# Fitting a nanobody to the strands and helices of an SRPBCC protein

The site considered here, on an SRPBCC domain-containing protein from Sphingomonadales, posed a mixed chemical problem. Aromatic and aliphatic side chains lay among charged residues and exposed backbone, so a binder had to cover nonpolar surface while satisfying the polar groups around it. All structures and effects described below were predicted by computation, and none was tested experimentally.

Target sequence: MSMFLEENDTILHAAPPKVWAALTRFDAYERWNPFVRISGPLEQGALVAYSFRMKSNKPRFFTIDARITALEPQRCVTFRFGFGGLMSFEESYCVEPVPVGSRMVHSFRCTGLLSGLKLRRMRQNFSKMLEITDRLFQRHLTPARPPLPKKRPRKGFRPNA

Starting nanobody: QVQLVESGGGLVQPGGSLRLSCAASGFRISDYANTWVRQAPGKGPEWIAVILQDGETFRTDSTKGRFTISRDNAKNTLYLQMTSLKPEDTALYYCAKNTGVDEVDEYRGPGTQVTVSS

Computed backbone of the complex, before any changes:
């Protein structure tokens, strides 16, 4: 049974092939994703090393095996991991074309046997992670522009390592 | 290499308490998620609780409020504190190093028997 689904919907100013290339270039995740690192083959059913942290002020990543359970090139990818029959998580990125570029739906779905206050706190954490991650991904995909000539202000949402 | 050895099981009356231990060697328990699993006679395995690398814990709703997972990193040992035990809790209890997917060959210990009867 599903315990929750959190999703974030983002308009990206890049066509679906460019969005997909960025989502599937796992070795570049550290450039935009403050919470997740992935290593392994991009194949339906494959095992990948999935590393994550729940809070950006924690320097250590938690690494677990995950399975790519859905792979529709240039459309959707889903990573699934879990803790036996107790609970499981699916992270999905789905991309579709829109006139200005792409629409991306990024989600976390949790299924299992949890309830109560831990569930509510977990939902909040995933909702914030989705918003932060997708904002940074959107910035990462911004089409190339000439650098601005003036000094750059400090970044308000870039996480510290 | 990787070895997990459970202890602390035994015969206990309904309503009683028991503390299970899982001594780990060949890996540092704080580097992985670790679980407690039980298996009653004639039934499949049931995951009870997990502790993540950062110390966060989750547990099955079926034992909610009665069983608590914890660990002592200095002793490289995982614990399951069980309270208000019921006959339905009678099972072989074992710990496992979690790999993230449902694989039959997860590293696990031989288990410790818990028997709850009058």
């Amino acid at each position: 049974m599903s315990m929750f689904l959190e999703e974030n919907d983002t308009i990206l100013h890049a066509a679906p092939p460019k969005v997909w290339a960025a989502l599937t270039r796992f070795d570049a995740y550290e450039r935009w994703n403050p919470f997740v690192r992935i290593s392994g083959p991009l194949e339906q059913g494959a095992l990948v090393a999935y590393s994550f942290r729940m809070k950006s002020n924690k320097p250590r990543f938690f690494t677990i095996d995950a399975r790519i359970t859905a792979l529709e090139p240039q459309r959707c990818v889903t990573f699934r991991f879990g803790f036996g029959g107790l609970m499981s998580f699916e992270e999905s990125y789905c991309v579709e074309p829109v006139p200005v570029g792409s629409r991306m739906v990024h989600s976390f779905r949790c299924t299992g046997l949890l309830s109560g206050l831990k569930l509510r706190r977990m939902r909040q954490n995933f909702s914030k992670m989705l918003e932060i991650t997708d904002r940074l991904f959107q910035r990462h995909l911004t089409p190339a522009r000439p650098p601005l000539p003036k000094k750059r202000p400090r970044k308000g949402f870039r996480p510290n390592a | 290499q990787v070895q997990l050895v459970e202890s602390g099981g035994g015969l206990v009356q309904p309503g009683g308490s028991l503390r299970l231990s899982c001594a780990a060697s060949g890996f540092r328990i704080s580097d992985y998620a670790n679980t407690w699993v039980r298996q009653a006679p004639g039934k499949g395995p049931e995951w009870i609780a997990v502790i993540l690398q950062d110390g966060e814990t989750f547990r099955t709703d079926s034992t909610k409020g009665r069983f608590t997972i914890s660990r002592d990193n200095a002793k490289n040992t995982l614990y399951l504190q069980m309270t208000s035990l019921k006959p339905e809790d009678t099972a072989l209890y074992y710990c496992a190093k979690n790999t993230g997917v449902d694989e039959v060959d997860e590293y696990r210990g031989p288990g410790t028997q818990v028997t709850v009867s009058s």

Numbering runs sequentially along each chain, without an antibody scheme. Residues belong to the nanobody unless assigned to the target. Each mutant was compared with its parent, the best design at that point.

## D102H

D102, in CDR3, rested against target G84. Predicted affinity decreased sharply with histidine, and the starting design was retained. The mutant could not be placed reliably, leaving open whether the added ring or the lost charge mattered.

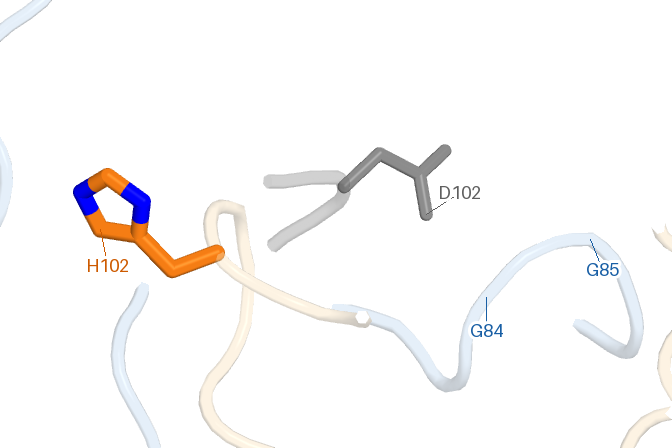
D102H superimposed on the parent's pose near target G84 and G85, with the old side chain gray, the new one orange and target residues blue. These views use one predicted model apiece and draw its polar contacts as dashes; a bond that most other predictions lack is treated as absent in the text.

## G100Y

G100, also in CDR3, shared a backbone hydrogen bond with target G82. Tyrosine was computed to be highly unfavorable. No dependable binding mode emerged, perhaps because such closely paired backbones left little room for a side chain.

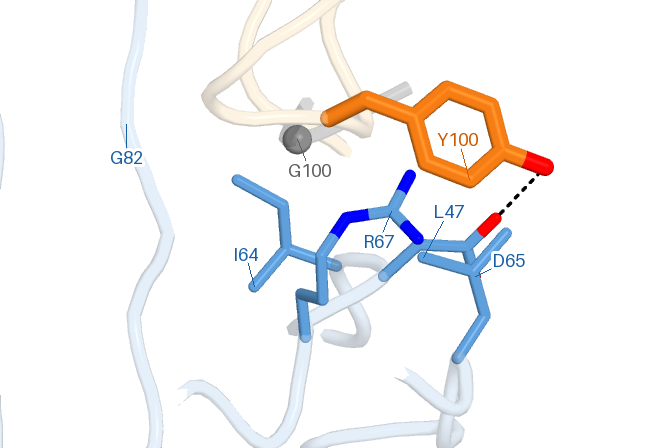
G100Y with target L47, I64, D65, R67 and G82.

## F58M+N98S

F58, in CDR2, lay against target M87, L114, K118 and M122, while N98, in CDR3, touched target F83 and hydrogen-bonded to the backbone of target G82. The pair was expected to hurt greatly. The mutant's placement was uncertain; losing the aromatic ring may have contributed, but neither substitution was examined alone.

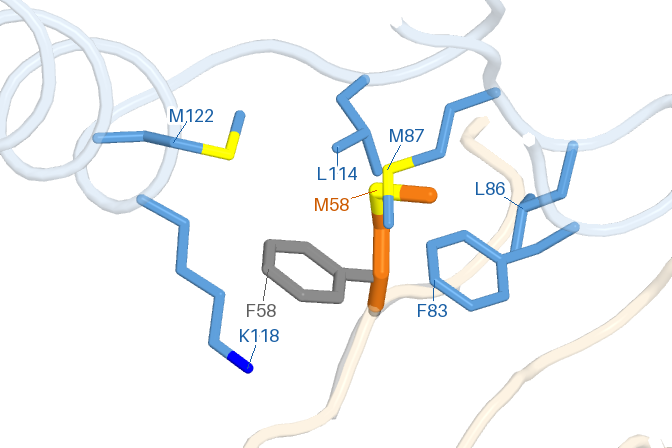
F58M superimposed on the parent's pose, with target F83, L86, M87, L114, K118 and M122.

## D31G+F58I

D31, in CDR1, formed a salt bridge with target R60, and F58 covered the patch around target M87. This combination was predicted to be strongly deleterious. It gave no reliable complex. Glycine cannot form that salt bridge and isoleucine lacks a broad aromatic face, so either change could have been responsible.

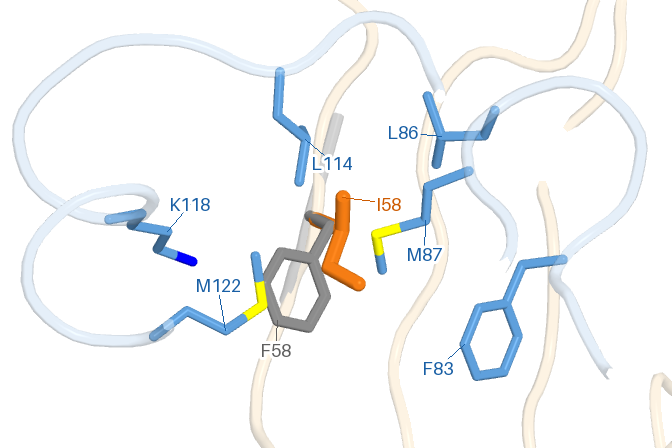
F58I overlaid on the parent's pose, with target F83, L86, M87, L114, K118 and M122.

## V50L+Q53M

In CDR2, V50 contacted target F83 and L86, while Q53 touched target F62 and hydrogen-bonded to the backbone of target T63. Predicted affinity increased, and this mutant became the parent.

L50 retained target F83, and M53 reached both F52 and F62 of the target. The hydrogen bond to target T63 disappeared, as did that from N98 to target G82. A flexible, nonpolar methionine plausibly suited the aromatic rings, although this comparison could not separate the substitutions.

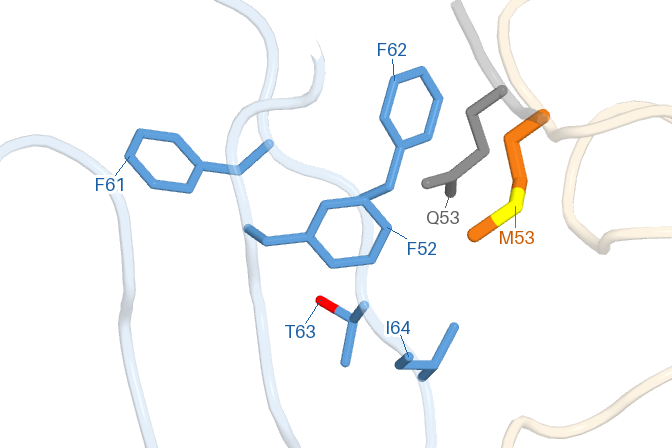
Q53M with target F52, F61, F62, T63 and I64.

## T99V

The backbone of T99, in CDR3, was hydrogen-bonded to that of target D65. Valine was expected to hurt and was not kept. It only grazed target D65; elsewhere, L50 gained target L86 and D61 lost a hydrogen bond to target S115. Since valine resembles threonine in shape, the hydroxyl may have helped position the loop.

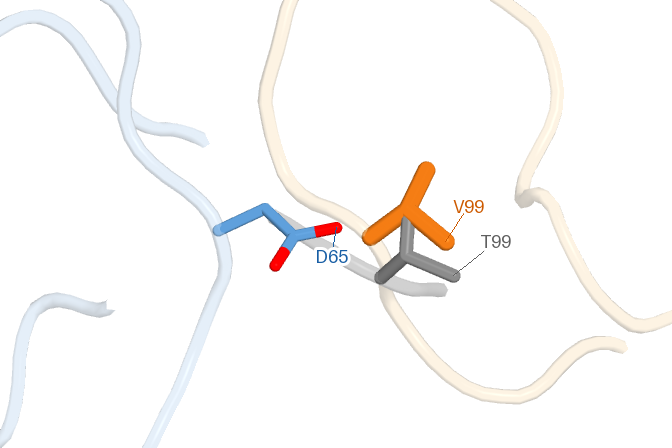
T99V beside target D65.

## L50M

L50 sat against target F83. A large decrease in predicted affinity followed its replacement by methionine. The mutant had no well-defined placement, suggesting that side-chain shape mattered here as well as hydrophobicity.

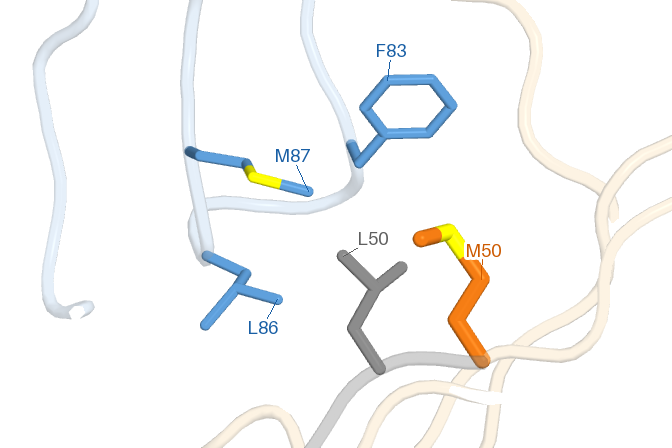
L50M with target F83, L86 and M87.

## N98I

In this parent, N98 touched target F83 but no longer bonded to target G82. Isoleucine was predicted to be beneficial and was carried forward. It also contacted target F83, and L52 gained target M87. A hydrocarbon side chain probably suited the phenyl ring better than an amide without a partner on the target.

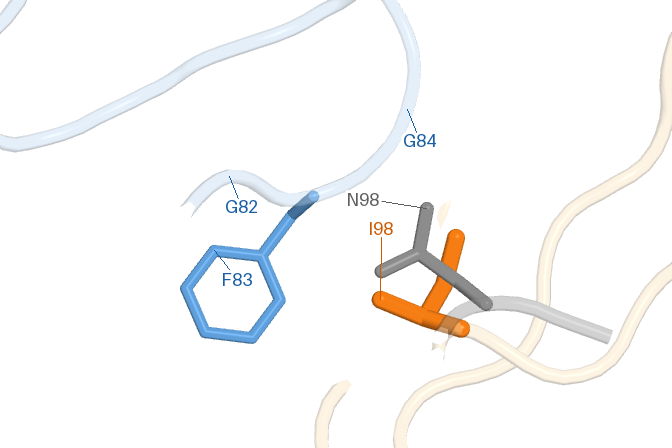
N98I with target G82, F83 and G84.

## E106K

E106, in CDR3, made no persistent contact with the target. The charge reversal was computed to be favorable, so K106 entered the parent. Lysine likewise found no lasting partner, and a contact between L50 and target M87 lapsed. The contacts did not explain the gain.

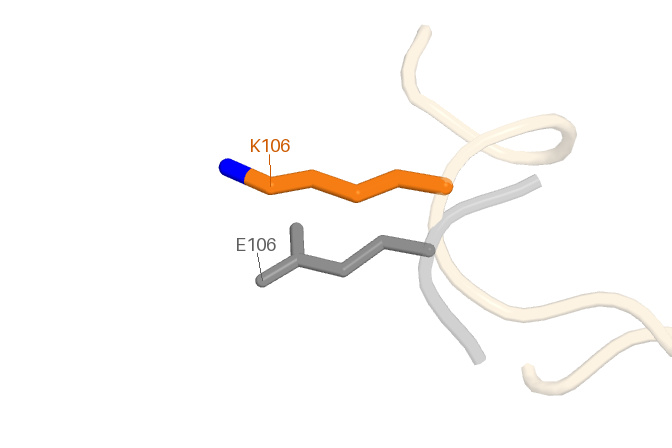
E106K, with no target residue near enough to be drawn.

## S30Y

S30, in CDR1, only brushed target R60 and F62. Tyrosine was predicted to be roughly neutral, and serine stayed. The ring touched the same residues just as lightly, while L50 regained target M87. The position was probably too peripheral for added bulk to count.

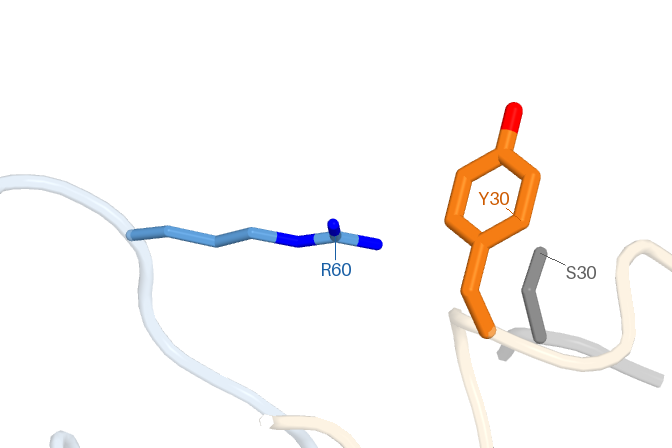
S30Y beside target R60.

## G100L+V101Y

G100 paired with the backbone of target G82, and V101 nestled against target L47, D65 and A66. Together, the substitutions were expected to hurt severely. No trustworthy arrangement was found, consistent with crowding of CDR3 against the target's strands by either larger residue.

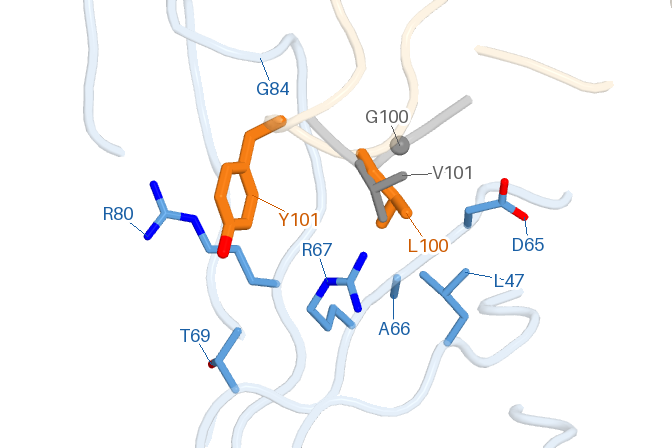
G100L+V101Y with target L47, D65, A66, R67, T69, R80 and G84.

## I98N

I98 lay against target F83. Restoring asparagine decreased predicted affinity, so isoleucine remained. N98 still touched that ring and L50 gained target L86 and M87, but L52 lost target M87, F58 lost target L114, and D61 lost a hydrogen bond to target S115. Isoleucine thus seemed to help seat the wider interface.

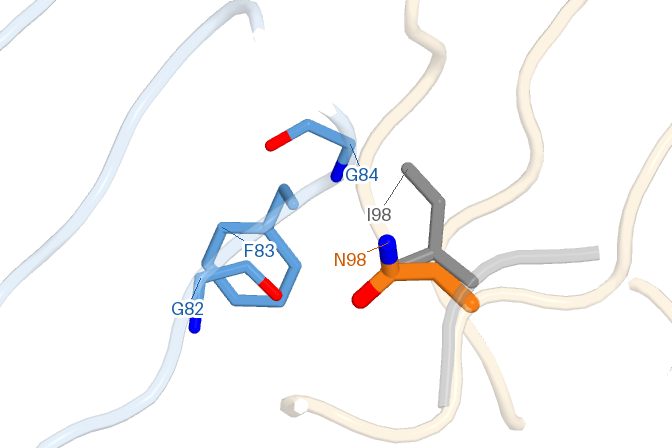
I98N with target G82, F83 and G84.

## L50V

This reversion shortened L50, which contacted target F83. It was computed to be unfavorable, indicating that leucine contributed in its own right. Valine touched target F83 and L86, and E56 gained a salt bridge to target R121, but V101 lost target A66. Leucine may have offered a better combination of reach and shape than either valine or methionine.

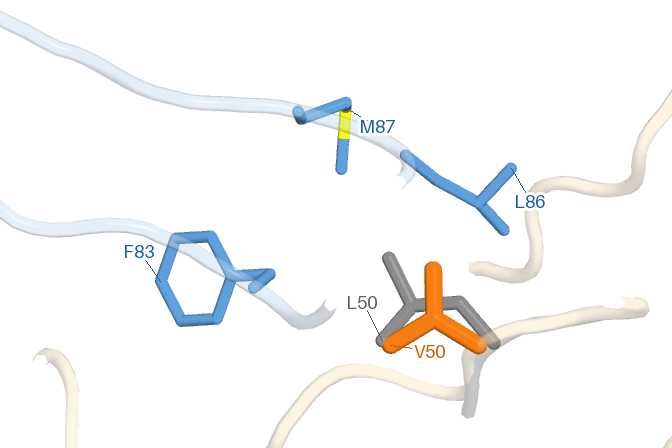
L50V with target F83, L86 and M87.

## M53E

M53 by now lay among target F52, F62 and F83. Glutamate was predicted to be highly deleterious. The nanobody adopted a different pose, in which E53 formed a salt bridge with target K128. The cost of burying a carboxylate among phenyl rings probably disfavored the original arrangement.

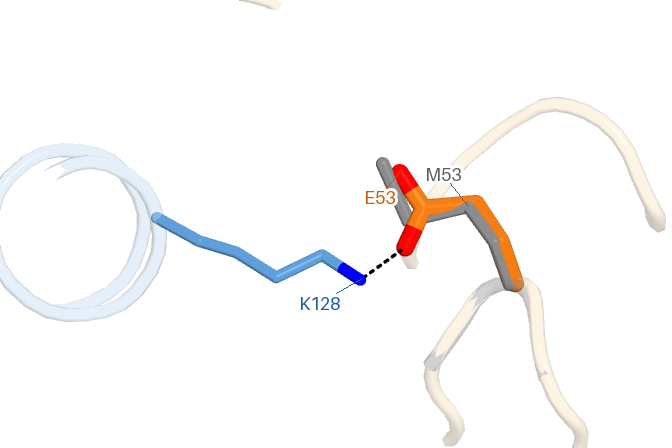
M53E with target K128, the parent superimposed on the mutant's pose.

## G100R

G100 still bonded to the backbone of target G82. With arginine, predicted affinity decreased steeply. The complex could not be modelled with confidence, which, as with tyrosine, suggested a need for glycine's small size or backbone freedom.

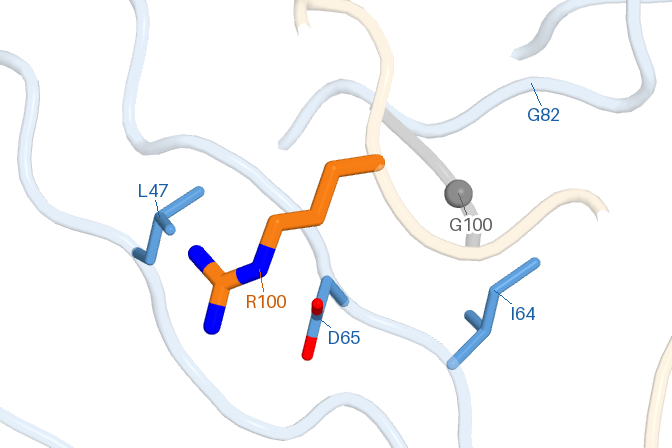
G100R overlaid on the parent's pose, with target L47, I64, D65 and G82.

## E56I+R59K

In CDR2, E56 made glancing contact with target K118, as did R59 with target L114. The pair was computed to be very unfavorable. I56 had no lasting contact, and K59 still only skimmed target L114. These small changes did not account for so large an effect.

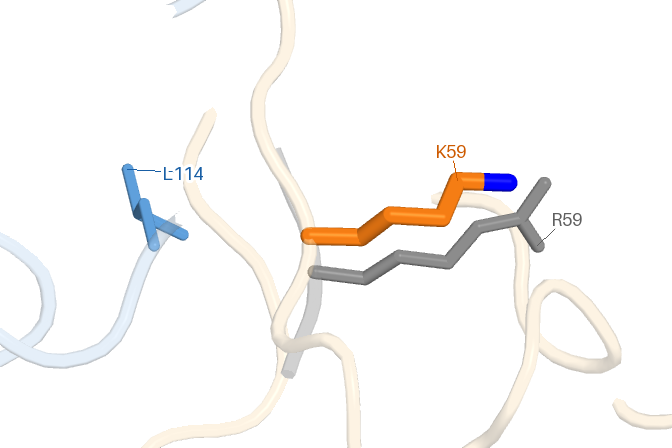
R59K beside target L114.

## F58G+T99R

F58 covered target M87, L114, K118 and M122, while T99 paired with the backbone of target D65. These substitutions were expected to hurt considerably.

R99 kept the backbone bond and added a salt bridge to target D65, but G58 merely grazed target L114, S115 and L117. Elsewhere, L50 reached target L114 and R59 bonded to target S115, whereas W47, T57 and V101 lost contacts with target G85, K118 and A66, respectively. Removal of the ring was the likelier cause, though it was not isolated.

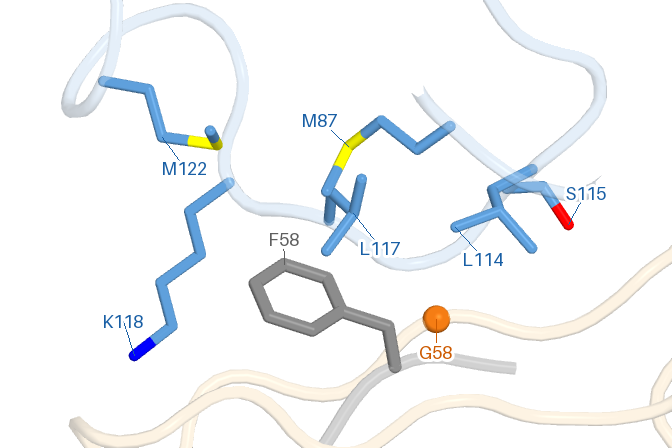
F58G with target M87, L114, S115, L117, K118 and M122.

## T99F+G100L

T99 and G100 bonded through their backbones to target D65 and G82, respectively. Replacing both was predicted to be strongly deleterious. No reliable pose resulted, as with every other replacement of G100, although phenylalanine may have added to the penalty.

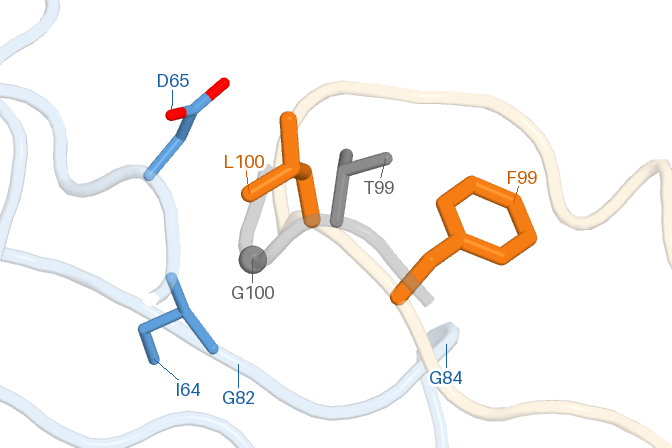
T99F+G100L with target I64, D65, G82 and G84.

## V50L+Q53M+N98I+E106K

The best design carried these four substitutions. Its predicted affinity was far higher than that of the starting nanobody, and its interface was modelled with confidence.

Final sequence: QVQLVESGGGLVQPGGSLRLSCAASGFRISDYANTWVRQAPGKGPEWIALILMDGETFRTDSTKGRFTISRDNAKNTLYLQMTSLKPEDTALYYCAKITGVDEVDKYRGPGTQVTVSS

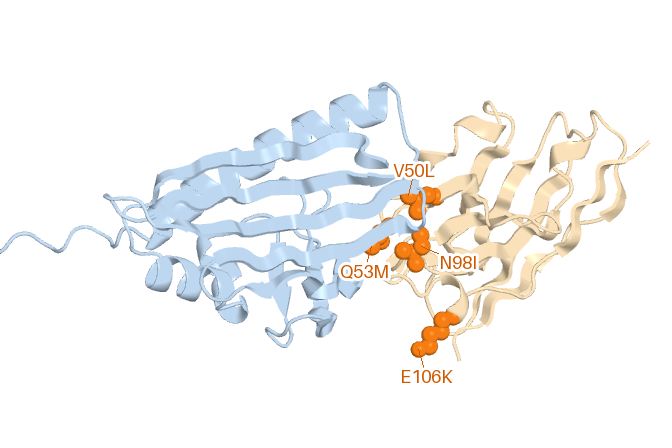
The final complex, with the target pale blue, the nanobody pale orange and side chains differing from the start shown as orange spheres.

The predictions favored a nonpolar surface around target F83, built from A33, L50, L52, M53 and I98. Leucine was preferred to valine or methionine at position 50, isoleucine to asparagine at 98, and methionine to glutamate at 53, which also faced target F52 and F62. Framework W47 covered target G84 to L86, and the F58 ring spanned the patch around target M87 and M122. In CDR3, T99 and G100 supplied backbone hydrogen bonds, with the compact V101 beside them. Polar contacts from D31, T57 and D61 to target R60, K118 and S115 completed the interface, and lysine was favored at 106 without an evident partner.

The predictions argued against bulky residues at 100, negative charge at 53, valine at 99, histidine at 102 and the E56I+R59K pair. They also favored keeping the aromatic ring at 58, although it was only ever replaced alongside another substitution.